User: The target is a tetratricopeptide repeat protein from Streptomyces decoyicus.

Target sequence: MAASSLDNGSTLSSRHQLGRFLAVAGHAEEALRELRDVISEQEQLHGPDHPRTFDTCYDHACVTGVVCHPRQSRPLLLALERDCRRVLGDEHAQTVRVRERLAAGERPWNASGDE

Starting nanobody: QVQLVESGGGLVQAGGSLRLSCAVSGRTFSNLGMGWFRQAPGKEREFVAGISWIGGTTYVADSAKGRFTISRDNAKNSVYLQMDSLKPEDTALYYCAAFYSVTFRPSRGADDADYWGQGTQVTVSS

Predicted structure:
Amino acid sequence: MAASSLDNGSTLSSRHQLGRFLAVAGHAEEALRELRDVISEQEQLHGPDHPRTFDTCYDHACVTGVVCHPRQSRPLLLALERDCRRVLGDEHAQTVRVRERLAAGERPWNASGDE
Amino acid sequence: QVQLVESGGGLVQAGGSLRLSCAVSGRTFSNLGMGWFRQAPGKEREFVAGISWIGGTTYVADSAKGRFTISRDNAKNSVYLQMDSLKPEDTALYYCAAFYSVTFRPSRGADDADYWGQGTQVTVSS
């Protein structure tokens, strides 16, 4: 029996959401591990510059700040803003979201999205 | 802060092999993409190979494809560059670089590196 590869995008979306829910539930290591695994598979599937990869990287950076310390999320968000800006443009919604998250400082992130 | 220390360089004959190592200090290794760059005298620093922090995706420059392999060992906070079938054109100072981007982007070149090592010399004689 071959390993299933059908509709990896749908499976990855569900696993991305699982990572967010694990973080809300306080399962810190599991949340980060799941989000990292999803990013790795998204990178292989459609590359590091795809909007869905950027979405998961955003959540990973935010969860890092919640689980560990906001100081640890800031360099991740700065790098992500740079990447989003260069690929998607300065005014793209994803670029703006990251920039606003950086500006929010210690304001709590929530898994259903903010802003 | 993150510090990168390269080792494993040296003099080798054409056709030979070397393995470079990059030891990464600090507890943030798992959040860093890693790459190897090189600079020959009179030339700009160029991308050689990169690896995402999970170790699932690697990138190798066209000039090194089939000859160089990048790998990482998260338990040892180390990144390796196995260099086989070395050519005189591979002679350069080799630098380890780290990136806060969770994914690696070879098209960004050296400008996106957040940290650099001091370099290790590789010299390939004909």

Expert: Every verdict on binding here comes from a prediction, and the structures too are computed rather than measured.

User: What does T103->H/R105->H/R108->Y do to the nanobody?

Expert: This mutant ranks far lower, so the start remains the parent sequence. In the parent's CDR3, T103 rests against target E43 and P48, R105 forms salt bridges with target D49 and D83, and R108 also pairs with D49. The mutant cannot be placed reliably. Losing both arginines beside these acids may be responsible, but the three substitutions cannot be separated.

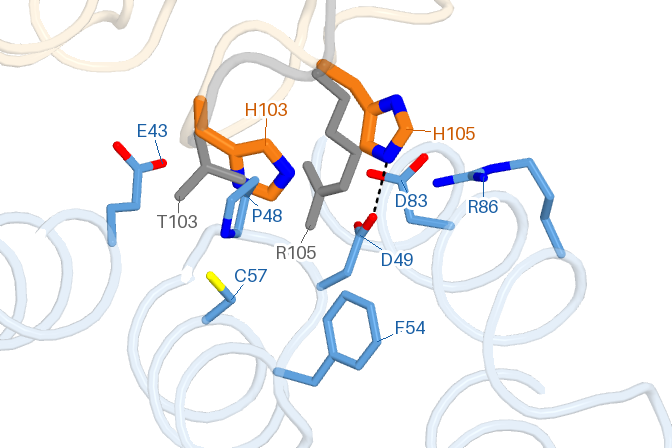
R105->H and T103->H near target E43, P48, D49 and D83, with old side chains gray, new ones orange and target residues blue. Throughout, dashed lines are the polar contacts of just the one model drawn; some don't hold up in repeat predictions, and the text doesn't count them.

User: What about W53->M/V102->R/F104->G?

Expert: Computed binding goes down. In the parent, W53 of CDR2 lies against target R36 and H60, while in CDR3, V102 touches target I39 and the F104 backbone hydrogen-bonds to target E43. The mutant has no dependable pose, perhaps because it removes two aromatic rings and puts a charge at a nonpolar contact.

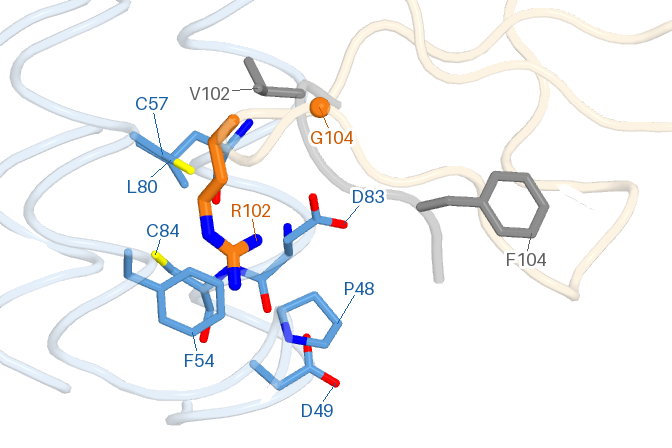
V102->R and F104->G overlaid on the parent's pose, near target P48, D49, F54 and D83.

User: And I54->N on its own?

Expert: It is predicted to be helpful and enters the parent sequence. The CDR2 isoleucine leans on target R36 and S40, whereas asparagine hydrogen-bonds to S40, so an amide seems to suit this polar stretch of helix. Binder W53 also gains a bond to S40, although binder S101 and F104 lose their hydrogen bonds to the target.

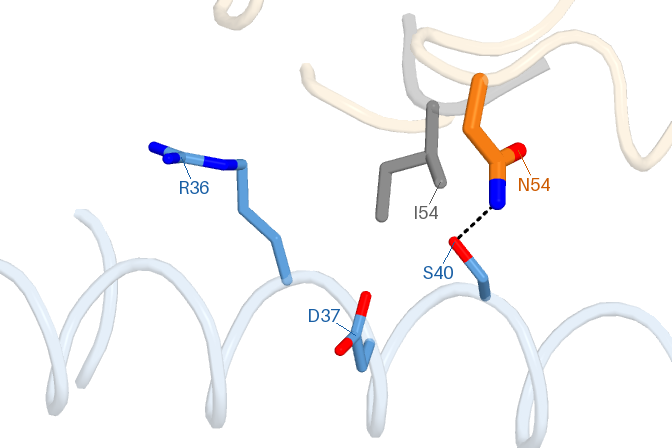
I54->N beside target R36, D37 and S40.

User: How does T57->S/Y100->N/R105->M fare?

Expert: The modelled interaction gets much stronger, and all three are carried forward. Binder S57 keeps the contact with target E43, and N100 those with target P75 and L76. M105 gives up arginine's salt bridges and hydrogen bond but fits against target P48, D49, F54 and D83, while binder F104 regains its backbone bond to E43. Methionine may suit the proline and phenylalanine there, though no single substitution can be credited.

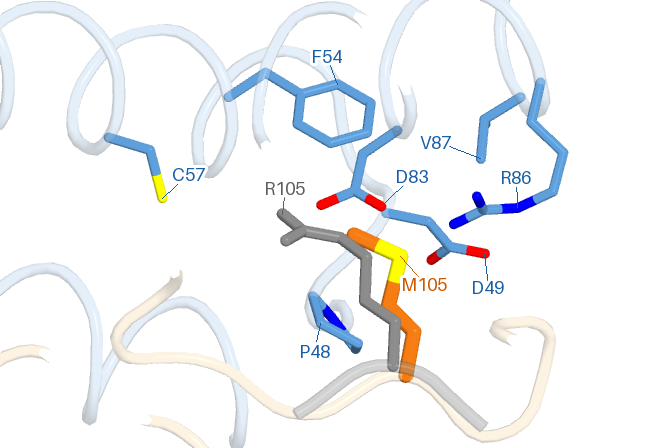
R105->M among target P48, D49, F54 and D83.

User: What happens with F29->Y/D112->E?

Expert: Computed binding goes up, making this the new parent sequence. In CDR1, F29 has no consistent partner, but tyrosine hydrogen-bonds to target E29 and lies against it and L32. In CDR3, E112 retains the backbone bond to target R82 and the salt bridge with R86, and now also packs against R82. The added hydroxyl, the longer acid or both could account for the gain.

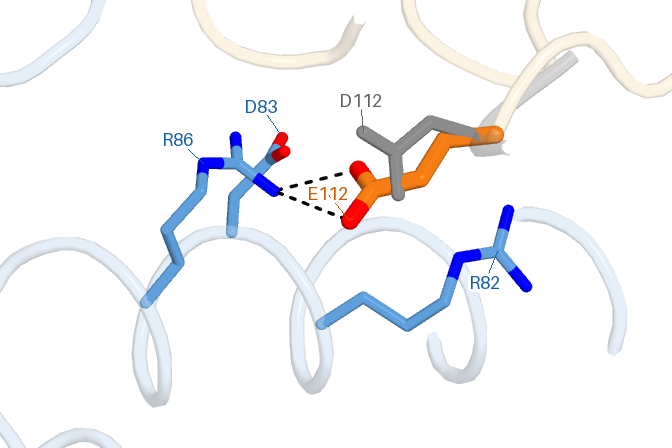
D112->E beside target R82, D83 and R86.

User: What is the effect of Y59->W?

Expert: It is predicted to be harmful and is not kept. The CDR2 tyrosine hydrogen-bonds to target E43, whereas tryptophan rests on target P48. The extra ring surface apparently does not make up for that bond.

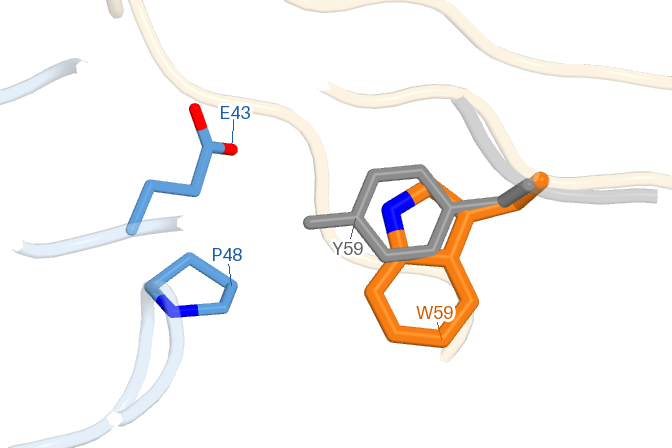
Y59->W with target E43 and P48.

User: How about S30->G/G56->S?

Expert: The pair is predicted to be tolerated, ranking about the same, and the parent sequence stays. Glycine at binder position 30 loses the contact with target R36. Binder G56 only grazes target S40 and Q44, while S56 makes a backbone hydrogen bond to Q44. The loss and gain may cancel, or both may matter little.

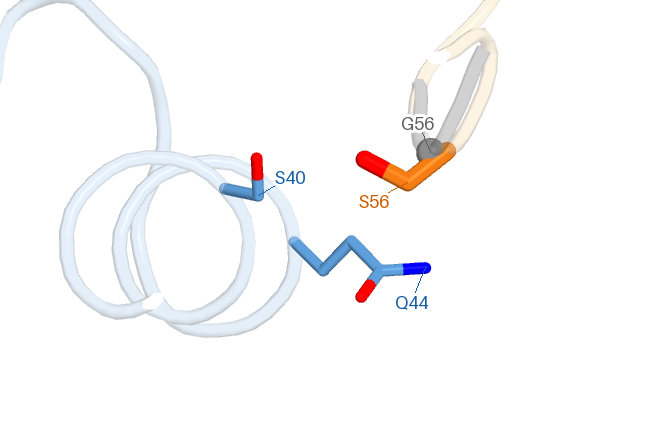
G56->S near target S40 and Q44.

User: And G56->D?

Expert: This mutant ranks far below the parent. Aspartate finds no lasting contact where glycine brushed the target, the nanobody shifts, and its E112 stops packing against target R82. Since serine is accepted here in the previous mutant, the trouble may be aspartate's charge or greater size near an acidic helix.

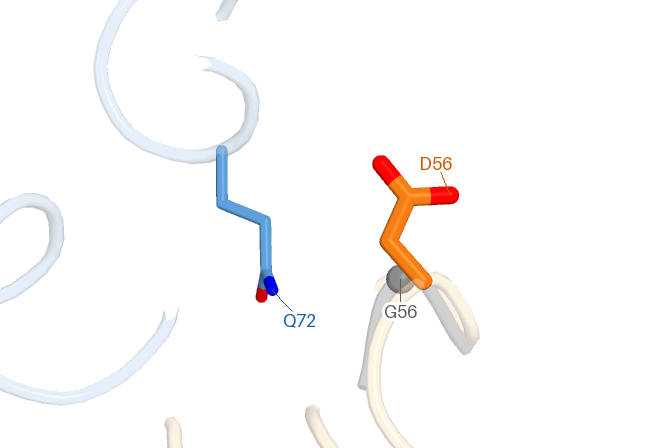
G56->D with target Q72, the parent overlaid on the mutant's pose.

User: What comes of W53->D/S57->H?

Expert: The modelled interaction becomes much weaker. In the parent, W53 lies on target R36 and S57 on target E43. The mutant docks differently, with D53 hydrogen-bonding to target S13 and Q17, and H57 to target S14. These new bonds probably reflect the loss of the original CDR2 fit, so they are no sign of improvement.

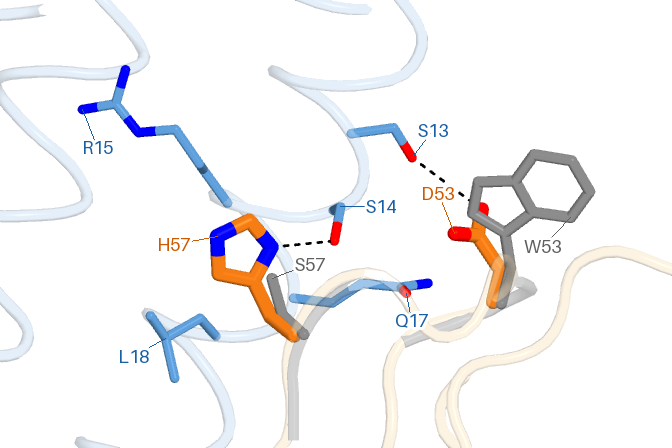
S57->H and W53->D near target S13, S14, R15, Q17 and L18, the parent overlaid on the mutant's pose.

User: Where does W53->N/N100->L/S101->T land?

Expert: It ranks far lower. The parent's W53 meets target R36, its N100 meets target P75 and L76, and its S101 just reaches L76. No trustworthy arrangement emerges for the mutant. Every mutant replacing W53 has fallen, which suggests that its broad ring matters, but each carries other substitutions too.

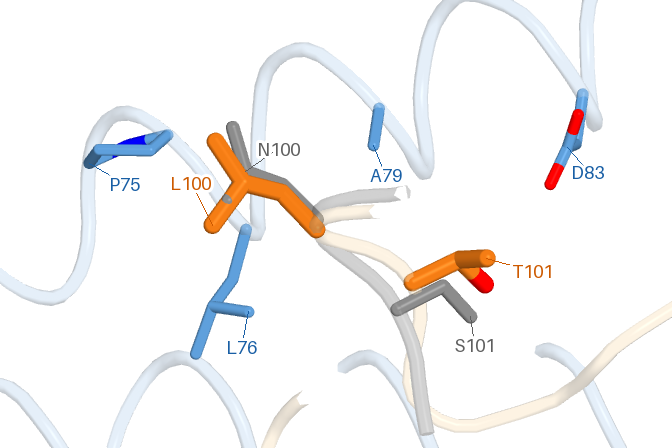
N100->L and S101->T near target P75, L76, A79 and D83.

User: What does V102->K do alone?

Expert: It is predicted to be very damaging. The binder's valine sits against target R36 and I39, and with lysine the complex has no reliable geometry. A long, positive side chain probably fits poorly beside an arginine and an isoleucine, in keeping with the earlier mutant containing V102->R.

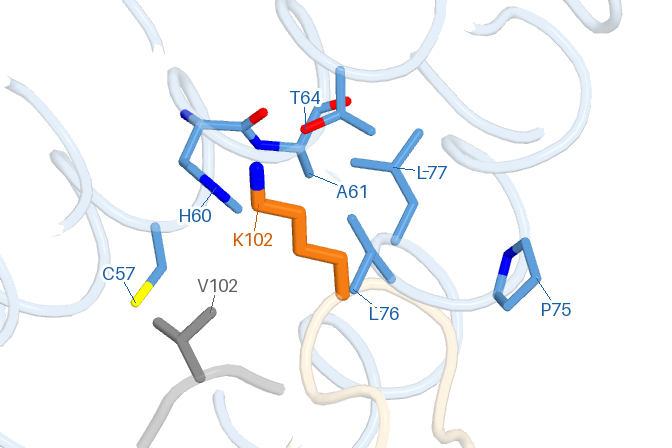
V102->K overlaid on the parent's pose, near target C57, H60, T64 and L76.

User: And D114->Y?

Expert: Computed binding drops sharply. D114 in CDR3 forms a salt bridge with target R82, which a neutral tyrosine cannot replace. The mutant's placement is uncertain, so the lost charge is a likely cause, though the added bulk could contribute.

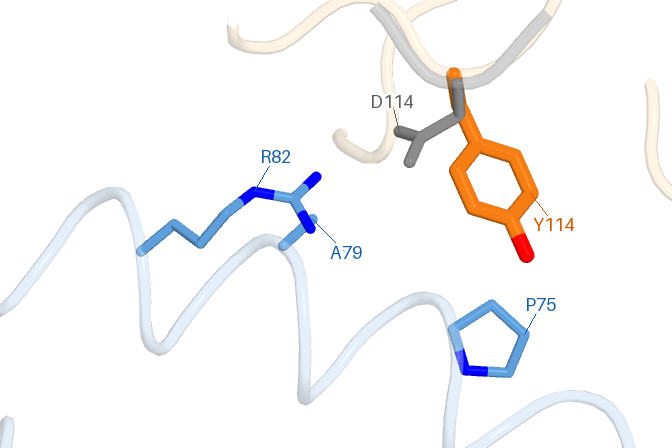
D114->Y overlaid on the parent's pose, near target P75, A79 and R82.

User: How does S107->Y/E112->Q compare?

Expert: It ranks much lower than the parent. Binder S107 hydrogen-bonds to target R86, while Y107 has no stable partner here. Binder E112 holds target R82 and R86, but Q112 only skims them. Glutamine has nearly glutamate's shape without its charge, so a loosened hold on these arginines is a plausible explanation, through either substitution or both.

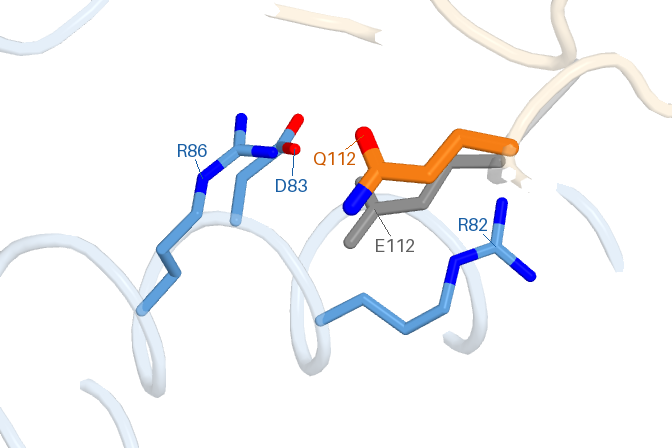
E112->Q beside target R82, D83 and R86.

User: What about N100->V?

Expert: This is predicted to be strongly harmful. The binder's asparagine contacts target P75 and L76, and the valine mutant cannot be positioned with confidence. The contacts do not explain why, since those neighbors are nonpolar and the larger tyrosine fits there in the starting design.

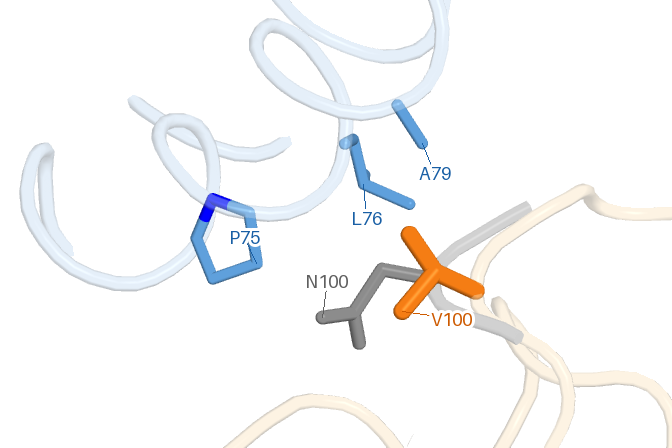
N100->V near target P75, L76 and A79.

User: What follows from S30->D/S52->A?

Expert: The modelled interaction weakens greatly. Binder D30 keeps serine's contact with target R36 and adds a salt bridge, while binder position 52 hardly reaches target E43 as either serine or alanine. These contacts leave the drop unexplained, and show that a new salt bridge does not guarantee a higher rank.

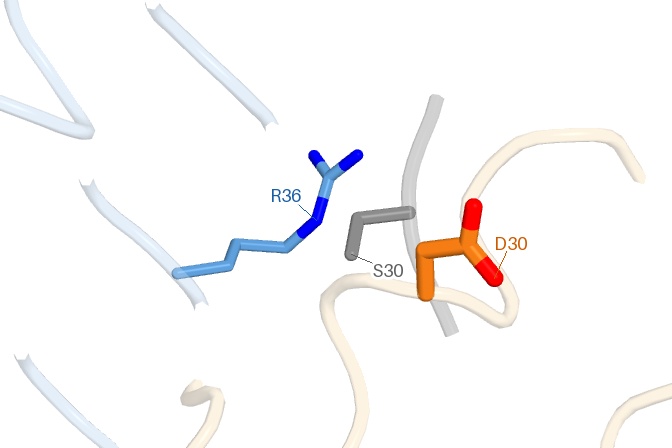
S30->D beside target R36.

User: And Y29->D/S107->Y?

Expert: Computed binding goes down steeply. Binder Y29 loses its hydrogen bond and packing at target E29 and L32, leaving aspartate with only faint contacts elsewhere. This time binder Y107 hydrogen-bonds to target D49 and lies against D49, R86 and V87, in place of serine's bond to R86. Repulsion between the new aspartate and target E29 may contribute, but neither substitution is tested alone.

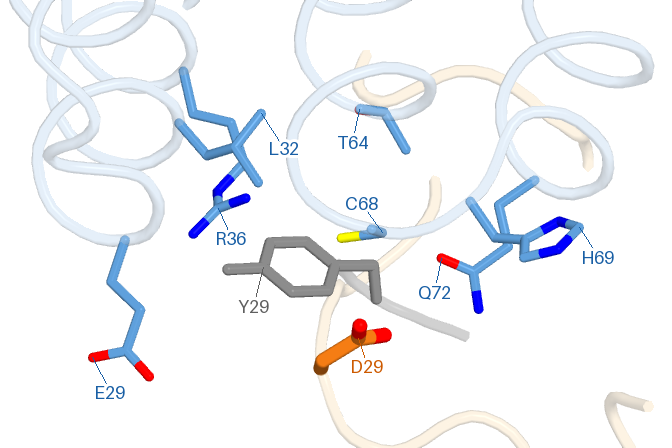
Binder Y29->D near target E29, L32, R36, C68 and Q72.

User: What is the result of S107->G/R108->K/D114->N?

Expert: The combination is predicted to be highly damaging. Binder K108 preserves arginine's salt bridge with target D83, but G107 loses the hydrogen bond to target R86 and N114 loses the salt bridge with target R82. Binder D111 pairs with R82 instead, apparently without compensating. Together with D114->Y, this suggests that position 114 needs its acid.

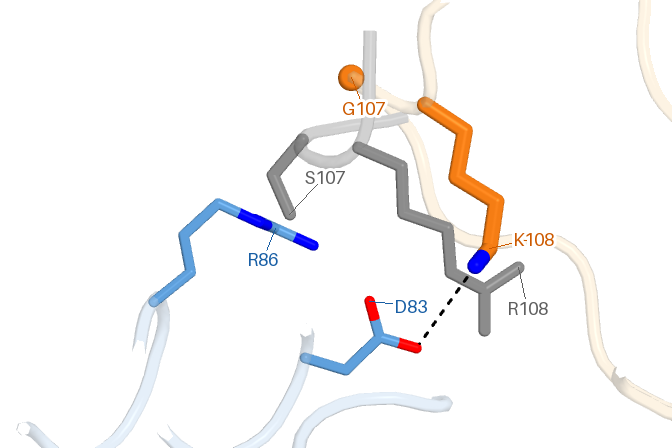
R108->K and S107->G beside target D83 and R86.

User: Which design ranks highest overall?

Expert: It is the parent sequence carrying F29->Y/I54->N/T57->S/Y100->N/R105->M/D112->E. It ranks far above the start, and its interface is predicted with confidence.

Its sequence: QVQLVESGGGLVQAGGSLRLSCAVSGRTYSNLGMGWFRQAPGKEREFVAGISWNGGSTYVADSAKGRFTISRDNAKNSVYLQMDSLKPEDTALYYCAAFNSVTFMPSRGADEADYWGQGTQVTVSS

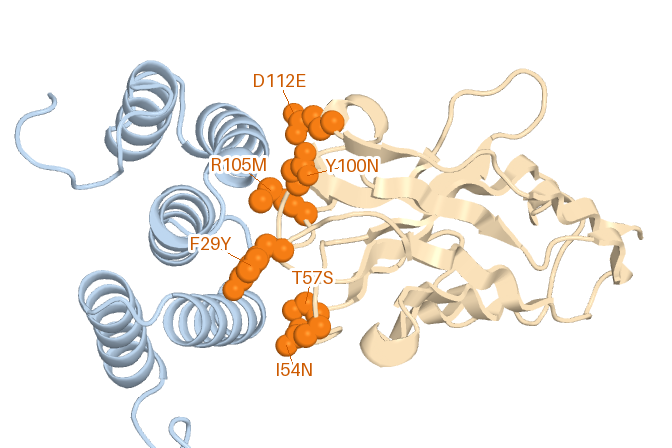
The whole final complex, with the target pale blue, the binder pale orange and side chains that differ from the start as orange spheres.

User: What does this target want from a binder?

Expert: The predictions favor a CDR3 that meets target R82 and R86 with acids at 112 and 114 and a small hydrogen-bonding serine at 107, while R108 pairs with target D83. Earlier in that loop they favor a compact nonpolar V102 against target R36 and I39, with T103 and the F104 backbone at target E43. Binder M105 beside target P48 and F54, N100 beside target P75 and L76, and S57 beside target E43 are supported as a group.

In CDR2, the preferred side chains are an amide at 54 bonding to target S40 and a tyrosine at 59 bonding to target E43, each backed by a single substitution, and probably tryptophan at 53 against target R36. In CDR1, tyrosine at 29 reaches target E29 and L32, though its predicted benefit is seen only together with E112.

The predictions argue against a positive charge at binder position 102, aspartate at 56, tryptophan at 59 and valine at 100. They also disfavor mutants that replace W53 or remove the binder's acids facing target R82 and R86, even when new contacts appear elsewhere.